# Fitting a nanobody to the helical face of YubI

A helical surface that mixes aromatic and aliphatic side chains with carboxylates poses a double problem. A binder has to cover the nonpolar groups closely while finding partners for the polar ones it takes away from water. The site considered here, on the bacterial antirestriction protein YubI, is such a surface, and the binder is a nanobody (VHH). All structures and effects come from computational assessment of the interface, not from experiment.

Target sequence: MYHARQTMLNVEESDRLSFLPDLFGNDFLAGEMQVYALAEKHITDYCGGFWHFIRIPEGGGYMMPDGDRFHLTNPDNWFDRSVSADAAGVIITALAINRRIWLHHERGDAALIRHLMLRESQLWNFIDSHDECAAIYAALD

Starting nanobody: QVQLVESGGGLVQPGRSLRLSCAASGYDLGHSYQAWYRQAPGKQRELVASIYGRIRKNYADSVKGRFTISRDNGKNTVYLQMNSLKPEDTAVYYCNVGFSLYWGQGTQVTVSS

Numbering runs sequentially along each chain and follows no antibody scheme. Each round makes two changes to the current lead, the best nanobody so far, in its binding loops CDR1, CDR2 and CDR3.

## CDR2 and its neighbouring loops

The first round makes Tyr52Arg/Arg54Gly in CDR2, and the modelled interaction gets weaker. An aromatic ring goes, and a positive charge moves two places along the loop. Neither this variant nor the starting design settles into a reliable position on YubI, so no particular contact can be blamed.

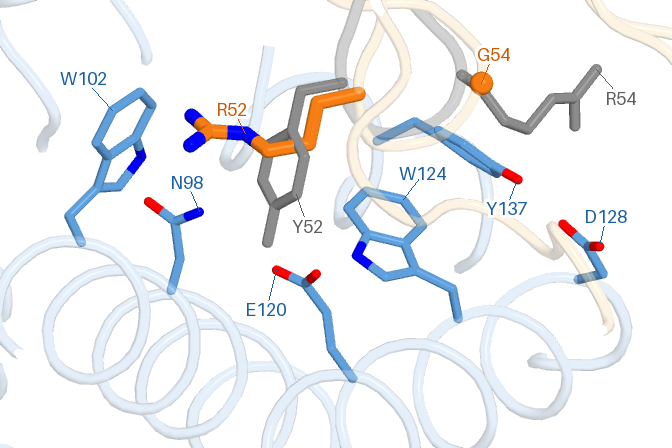
Tyr52Arg/Arg54Gly, with old side chains in gray, new ones in orange, and target residues including Asn98, Glu120, Trp124 and Tyr137 in blue. Each close-up shows one of several predicted models, with close polar atoms joined by dashes; the text counts only contacts that most of the models share.

His31Arg/Gly53Ile is also expected to be a weaker binder than the start. A branched side chain in place of glycine may restrict CDR2, but the placement is too uncertain to support an explanation.

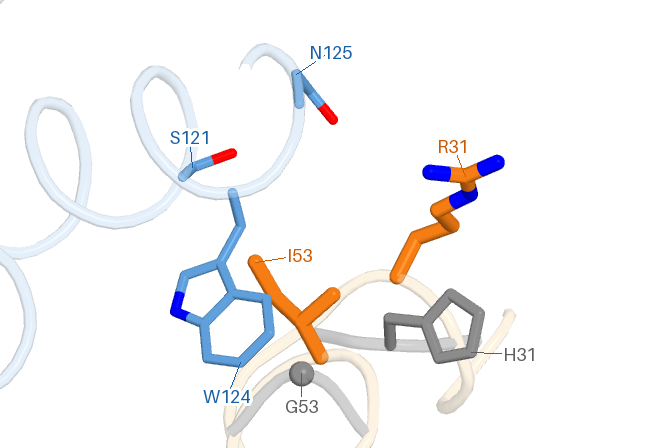
His31Arg/Gly53Ile near target Ser121, Trp124 and Asn125, with the old binder laid onto the new pose.

With Arg54Ile/Tyr102Glu, the modelled interaction again weakens. Both changes, one in CDR2 and one in CDR3, make the nanobody more negative, which might suit an acidic site poorly. There are no dependable contacts to check that against.

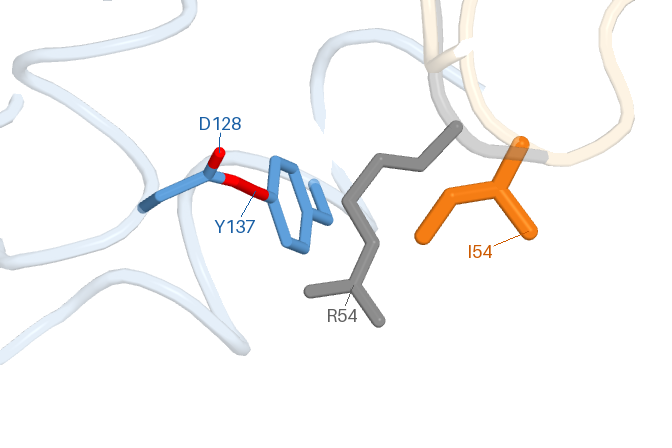
Arg54Ile beside target Asp128 and Tyr137.

Round four puts smaller polar residues into CDR2, Tyr52Asn/Arg56Thr, and gives a weaker predicted binder. The binding geometry remains unresolved and offers no reason. The starting design is still the current lead.

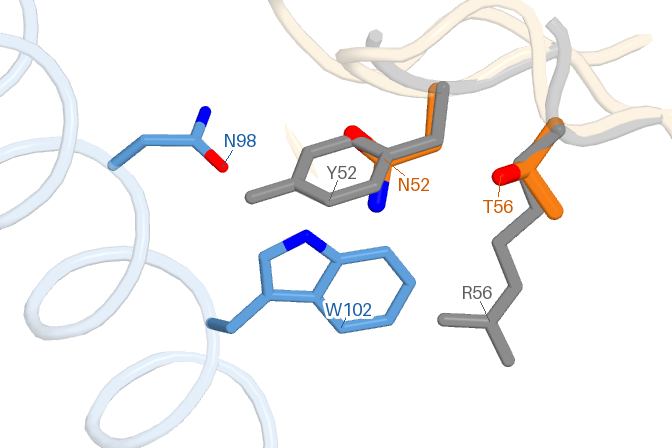
Tyr52Asn/Arg56Thr near target Asn98 and Trp102, with the old binder superposed on the new pose.

## The aromatic centre and its acidic rim

Next comes Gly30Lys/Phe99Tyr, and the modelled interaction gets much stronger. The nanobody now has a well-defined position. Its Lys30, in CDR1, forms a salt bridge with target Asp128. In CDR3, the ring of Tyr99 lies against target Ile101, Trp102 and Met117, and the residue hydrogen-bonds to target Asn98 and Glu120.

Tyrosine plausibly suits this mixed patch because it adds a hydroxyl to the ring that phenylalanine already offers. The two changes arrive together, however, so neither can take the credit alone. Both are carried forward.

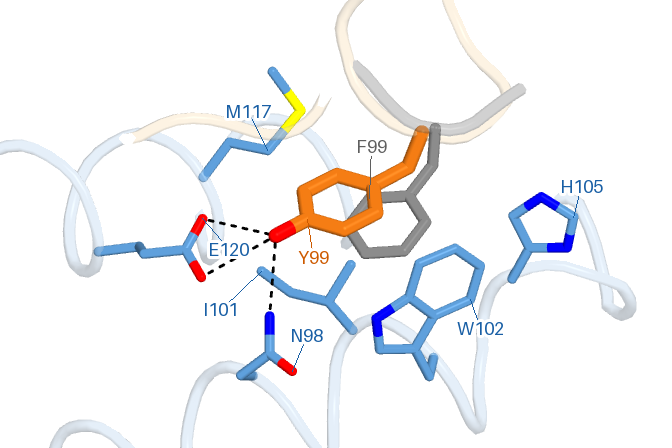
Phe99Tyr among target Asn98, Ile101, Trp102, His105, Met117 and Glu120.

Tyr52Thr/Tyr99Leu is expected to be a far weaker binder. In the current lead, Tyr52 rests against target Asn98 and Glu120 and hydrogen-bonds to both, as well as to target Trp124. The two tyrosines thus converge on the same polar pair. Threonine is short and leucine has no hydroxyl, so this network probably cannot form, and the variant has no reliable placement.

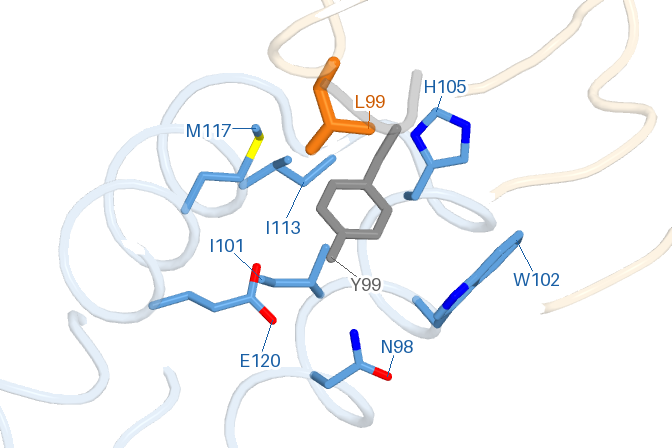
Tyr99Leu with surrounding target residues, including Asn98, Trp102, Met117 and Glu120.

Arg54Leu/Ile55Tyr weakens the modelled interaction sharply. The nanobody's Arg54 does two jobs, lying against target Tyr137 and pairing with target Asp141. Leucine keeps the packing but loses the salt bridge, while Tyr55 only grazes the aspartate that Ile55 sits against. The likely cost is a carboxylate left without its countercharge.

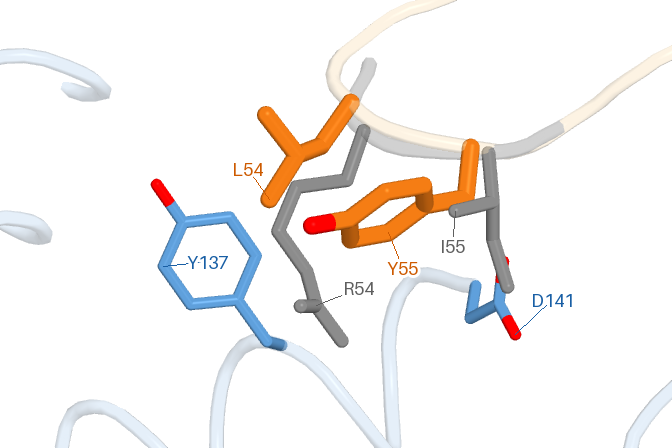
Arg54Leu/Ile55Tyr beside target Tyr137 and Asp141.

Round eight enlarges two CDR1 rings, His31Tyr/Tyr33Trp, and the predicted binding is weaker. Position 31 still contacts target Trp124 and hydrogen-bonds to target Asp128, and position 33 still meets target Trp102. With the partners unchanged, the contacts do not explain the loss.

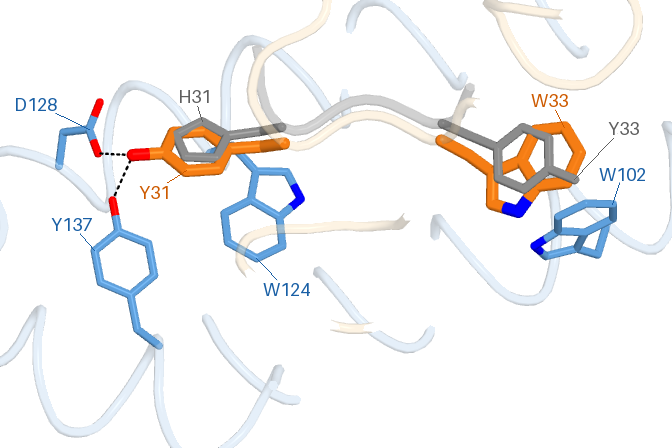
His31Tyr/Tyr33Trp with target Trp102, Trp124, Asp128 and Tyr137.

## Where CDR3 and CDR2 meet the target

After Tyr99Lys/Leu101Gln, the modelled interaction is much weaker. In the current lead, Leu101 covers target Ala110, Ile113, Arg114 and Met117, extending the largely nonpolar patch under the nanobody's Tyr99. Two flexible polar side chains presumably cover this surface poorly, and the variant can no longer be placed with confidence.

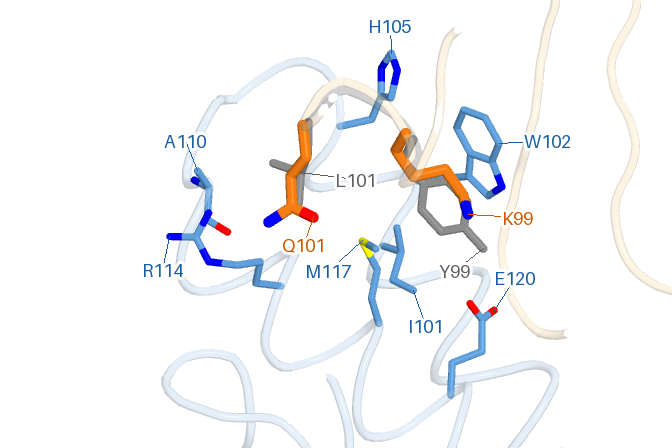
Tyr99Lys/Leu101Gln laid onto the earlier design's pose, near target residues including Trp102, Ala110, Arg114 and Met117.

Tyr52Arg/Ser100Gln is likewise expected to be a far weaker binder. It replaces the hydrogen-bonding tyrosine of CDR2 and a CDR3 serine that sits against target His105, and the binding geometry again becomes uncertain. Arginine could in principle pair with target Glu120, but it may not reproduce the fit of the ring. The larger glutamine could also contribute.

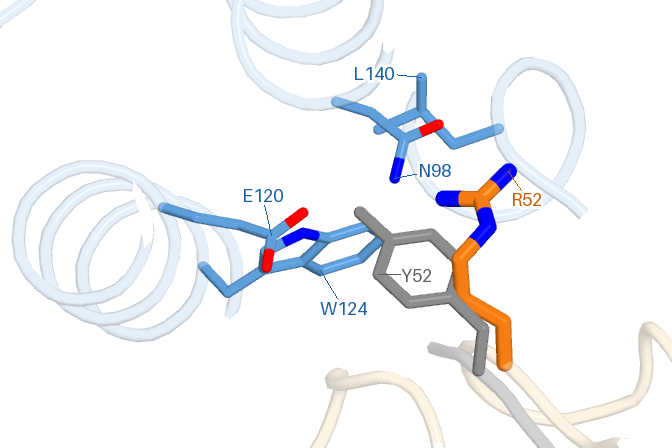
Tyr52Arg with target Asn98, Glu120, Trp124 and Leu140.

Round eleven makes Ile55Arg/Ser100Gly, and the modelled interaction gets stronger. Where isoleucine merely rests against target Asp141, Arg55 forms a salt bridge, a more natural match for a carboxylate. Gly100 has little contact with target His105, but the backbone of the neighbouring Tyr99 gains a hydrogen bond to that histidine, perhaps because glycine lets the loop adjust. These gains apparently outweigh a lost contact between the nanobody's Leu101 and target Met117. This variant becomes the current lead.

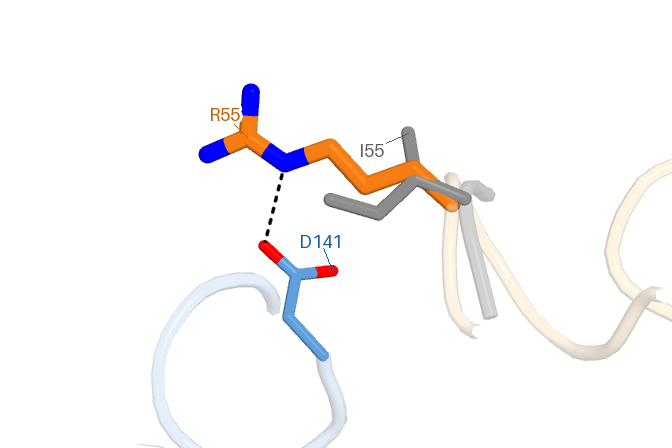
Ile55Arg beside target Asp141.

## CDR1 along the Trp124 helix

Tyr27Trp/Ser32Tyr gives a much weaker predicted binder, even though it adds contacts. Trp27 keeps target Met117 and reaches target Ser121. Where Ser32 has no steady partner, Tyr32 lies against target Ser121 and Trp124 and hydrogen-bonds to the backbone of that serine. Over in CDR2, however, Arg56 loses its contact with target Asp141. One reading is that the extra bulk shifts the nanobody and spoils the fit elsewhere.

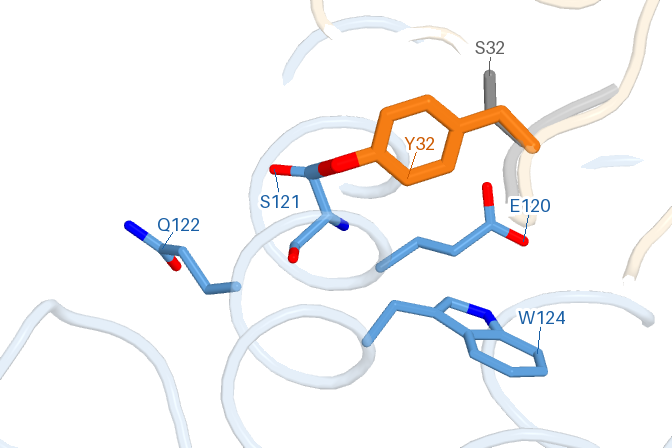
Ser32Tyr with target Glu120, Ser121, Gln122 and Trp124.

The modelled interaction weakens with Lys30His/Leu101Met. His30 touches and hydrogen-bonds to target Asp128, but the salt bridge is gone. Met101 keeps target Ala110 and Ile113 and adds Arg114, while the nanobody's Tyr99 gains packing against target Glu120. The added packing seems not to repay the lost charge pair, although methionine may carry a cost of its own.

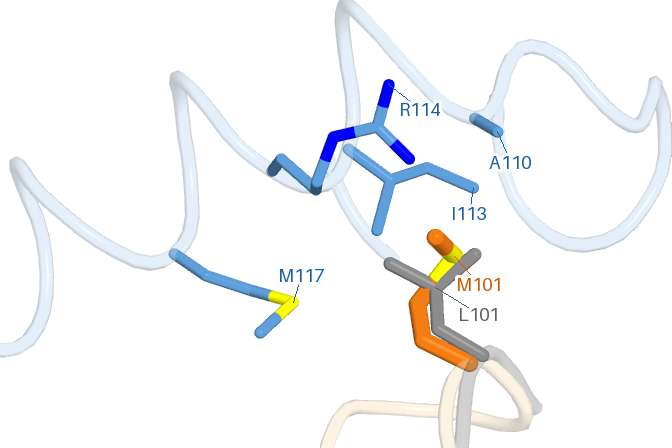
Leu101Met among target Ala110, Ile113, Arg114 and Met117.

His31Tyr/Tyr52Lys is expected to be a far weaker binder. Tyr31 retains the histidine's contacts and adds packing against target Asp128. Lys52 still touches target Asn98 and forms a salt bridge with target Glu120, but gives up both packing and a hydrogen bond with target Trp124. The nanobody's Arg56 also comes away from target Asp141. A charge pair seems a poor substitute for the tyrosine's several contacts, but His31Tyr also features in the weaker design of round eight and may share the blame.

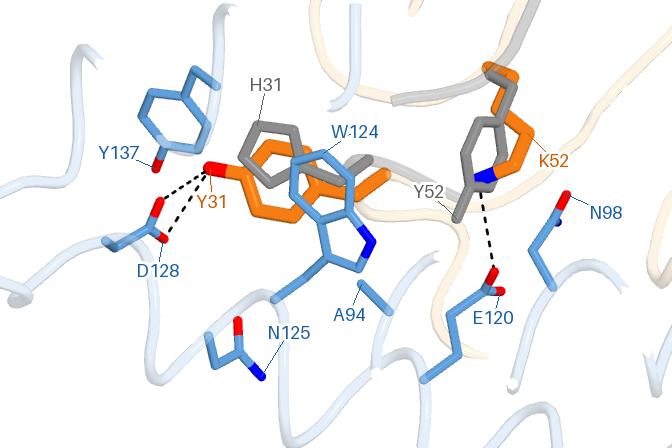
His31Tyr/Tyr52Lys with target residues including Asn98, Glu120, Trp124 and Asp128.

With Leu29Val/Ser32Asn, the modelled interaction gets stronger. Position 29 has no steady target contact before or after, and Asn32 only brushes target Glu120 and Ser121. In CDR2, Arg56 trades its packing against target Asp141 for a hydrogen bond to the backbone of target Leu140. A subtle change in loop shape is possible, but the local contacts do not account for the gain. Both changes are kept.

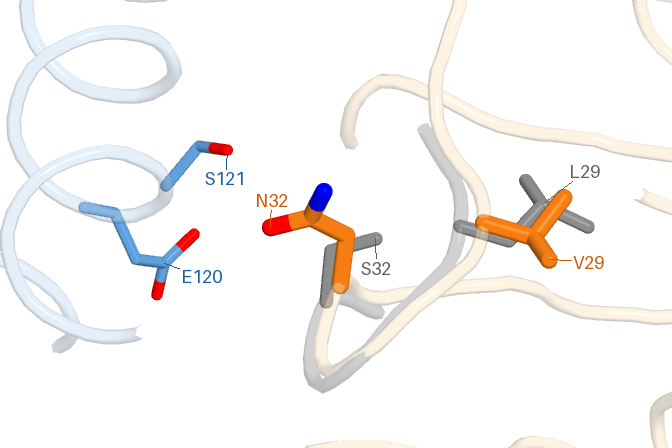
Leu29Val/Ser32Asn near target Glu120 and Ser121.

## The interface as a whole

The best design carries Leu29Val/Gly30Lys/Ser32Asn/Ile55Arg/Phe99Tyr/Ser100Gly. Its interface is modelled with confidence, and it is expected to be a much stronger binder than the start.

Final nanobody: QVQLVESGGGLVQPGRSLRLSCAASGYDVKHNYQAWYRQAPGKQRELVASIYGRRRKNYADSVKGRFTISRDNGKNTVYLQMNSLKPEDTAVYYCNVGYGLYWGQGTQVTVSS

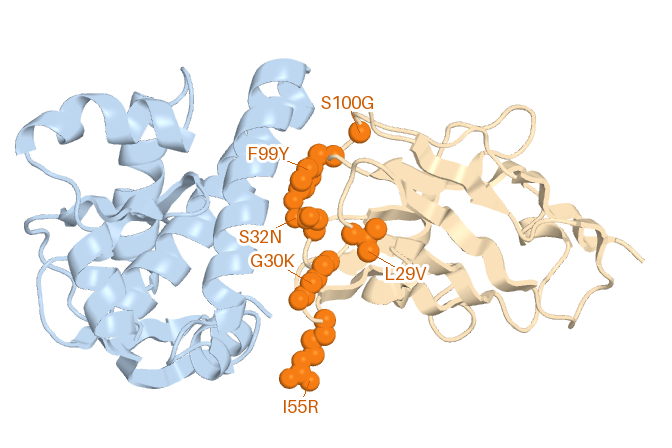
The final complex, with YubI in pale blue, the nanobody in pale orange and the side chains that differ from the start as orange spheres.

At the centre, the predictions favor tyrosines at nanobody positions 52 and 99, which combine ring packing with hydrogen bonds around target Asn98, Glu120 and Trp124. Around them, Tyr27 covers target Met117, Tyr33 meets target Trp102, and the aliphatic Leu101 lies on target Ala110, Ile113 and Arg114.

At the acidic rim they favor long, positively charged side chains: Lys30 for target Asp128, supported by a hydrogen bond from His31, and Arg54 and Arg55 for target Asp141. Small or modest side chains appear to suit nanobody positions 32 and 100.

The predictions argue against replacing the central tyrosines, even with a residue that offers a salt bridge, against removing the rim's charge pairs, and against loading CDR1 with larger rings. Since every round alters two residues, each single-position preference remains an inference.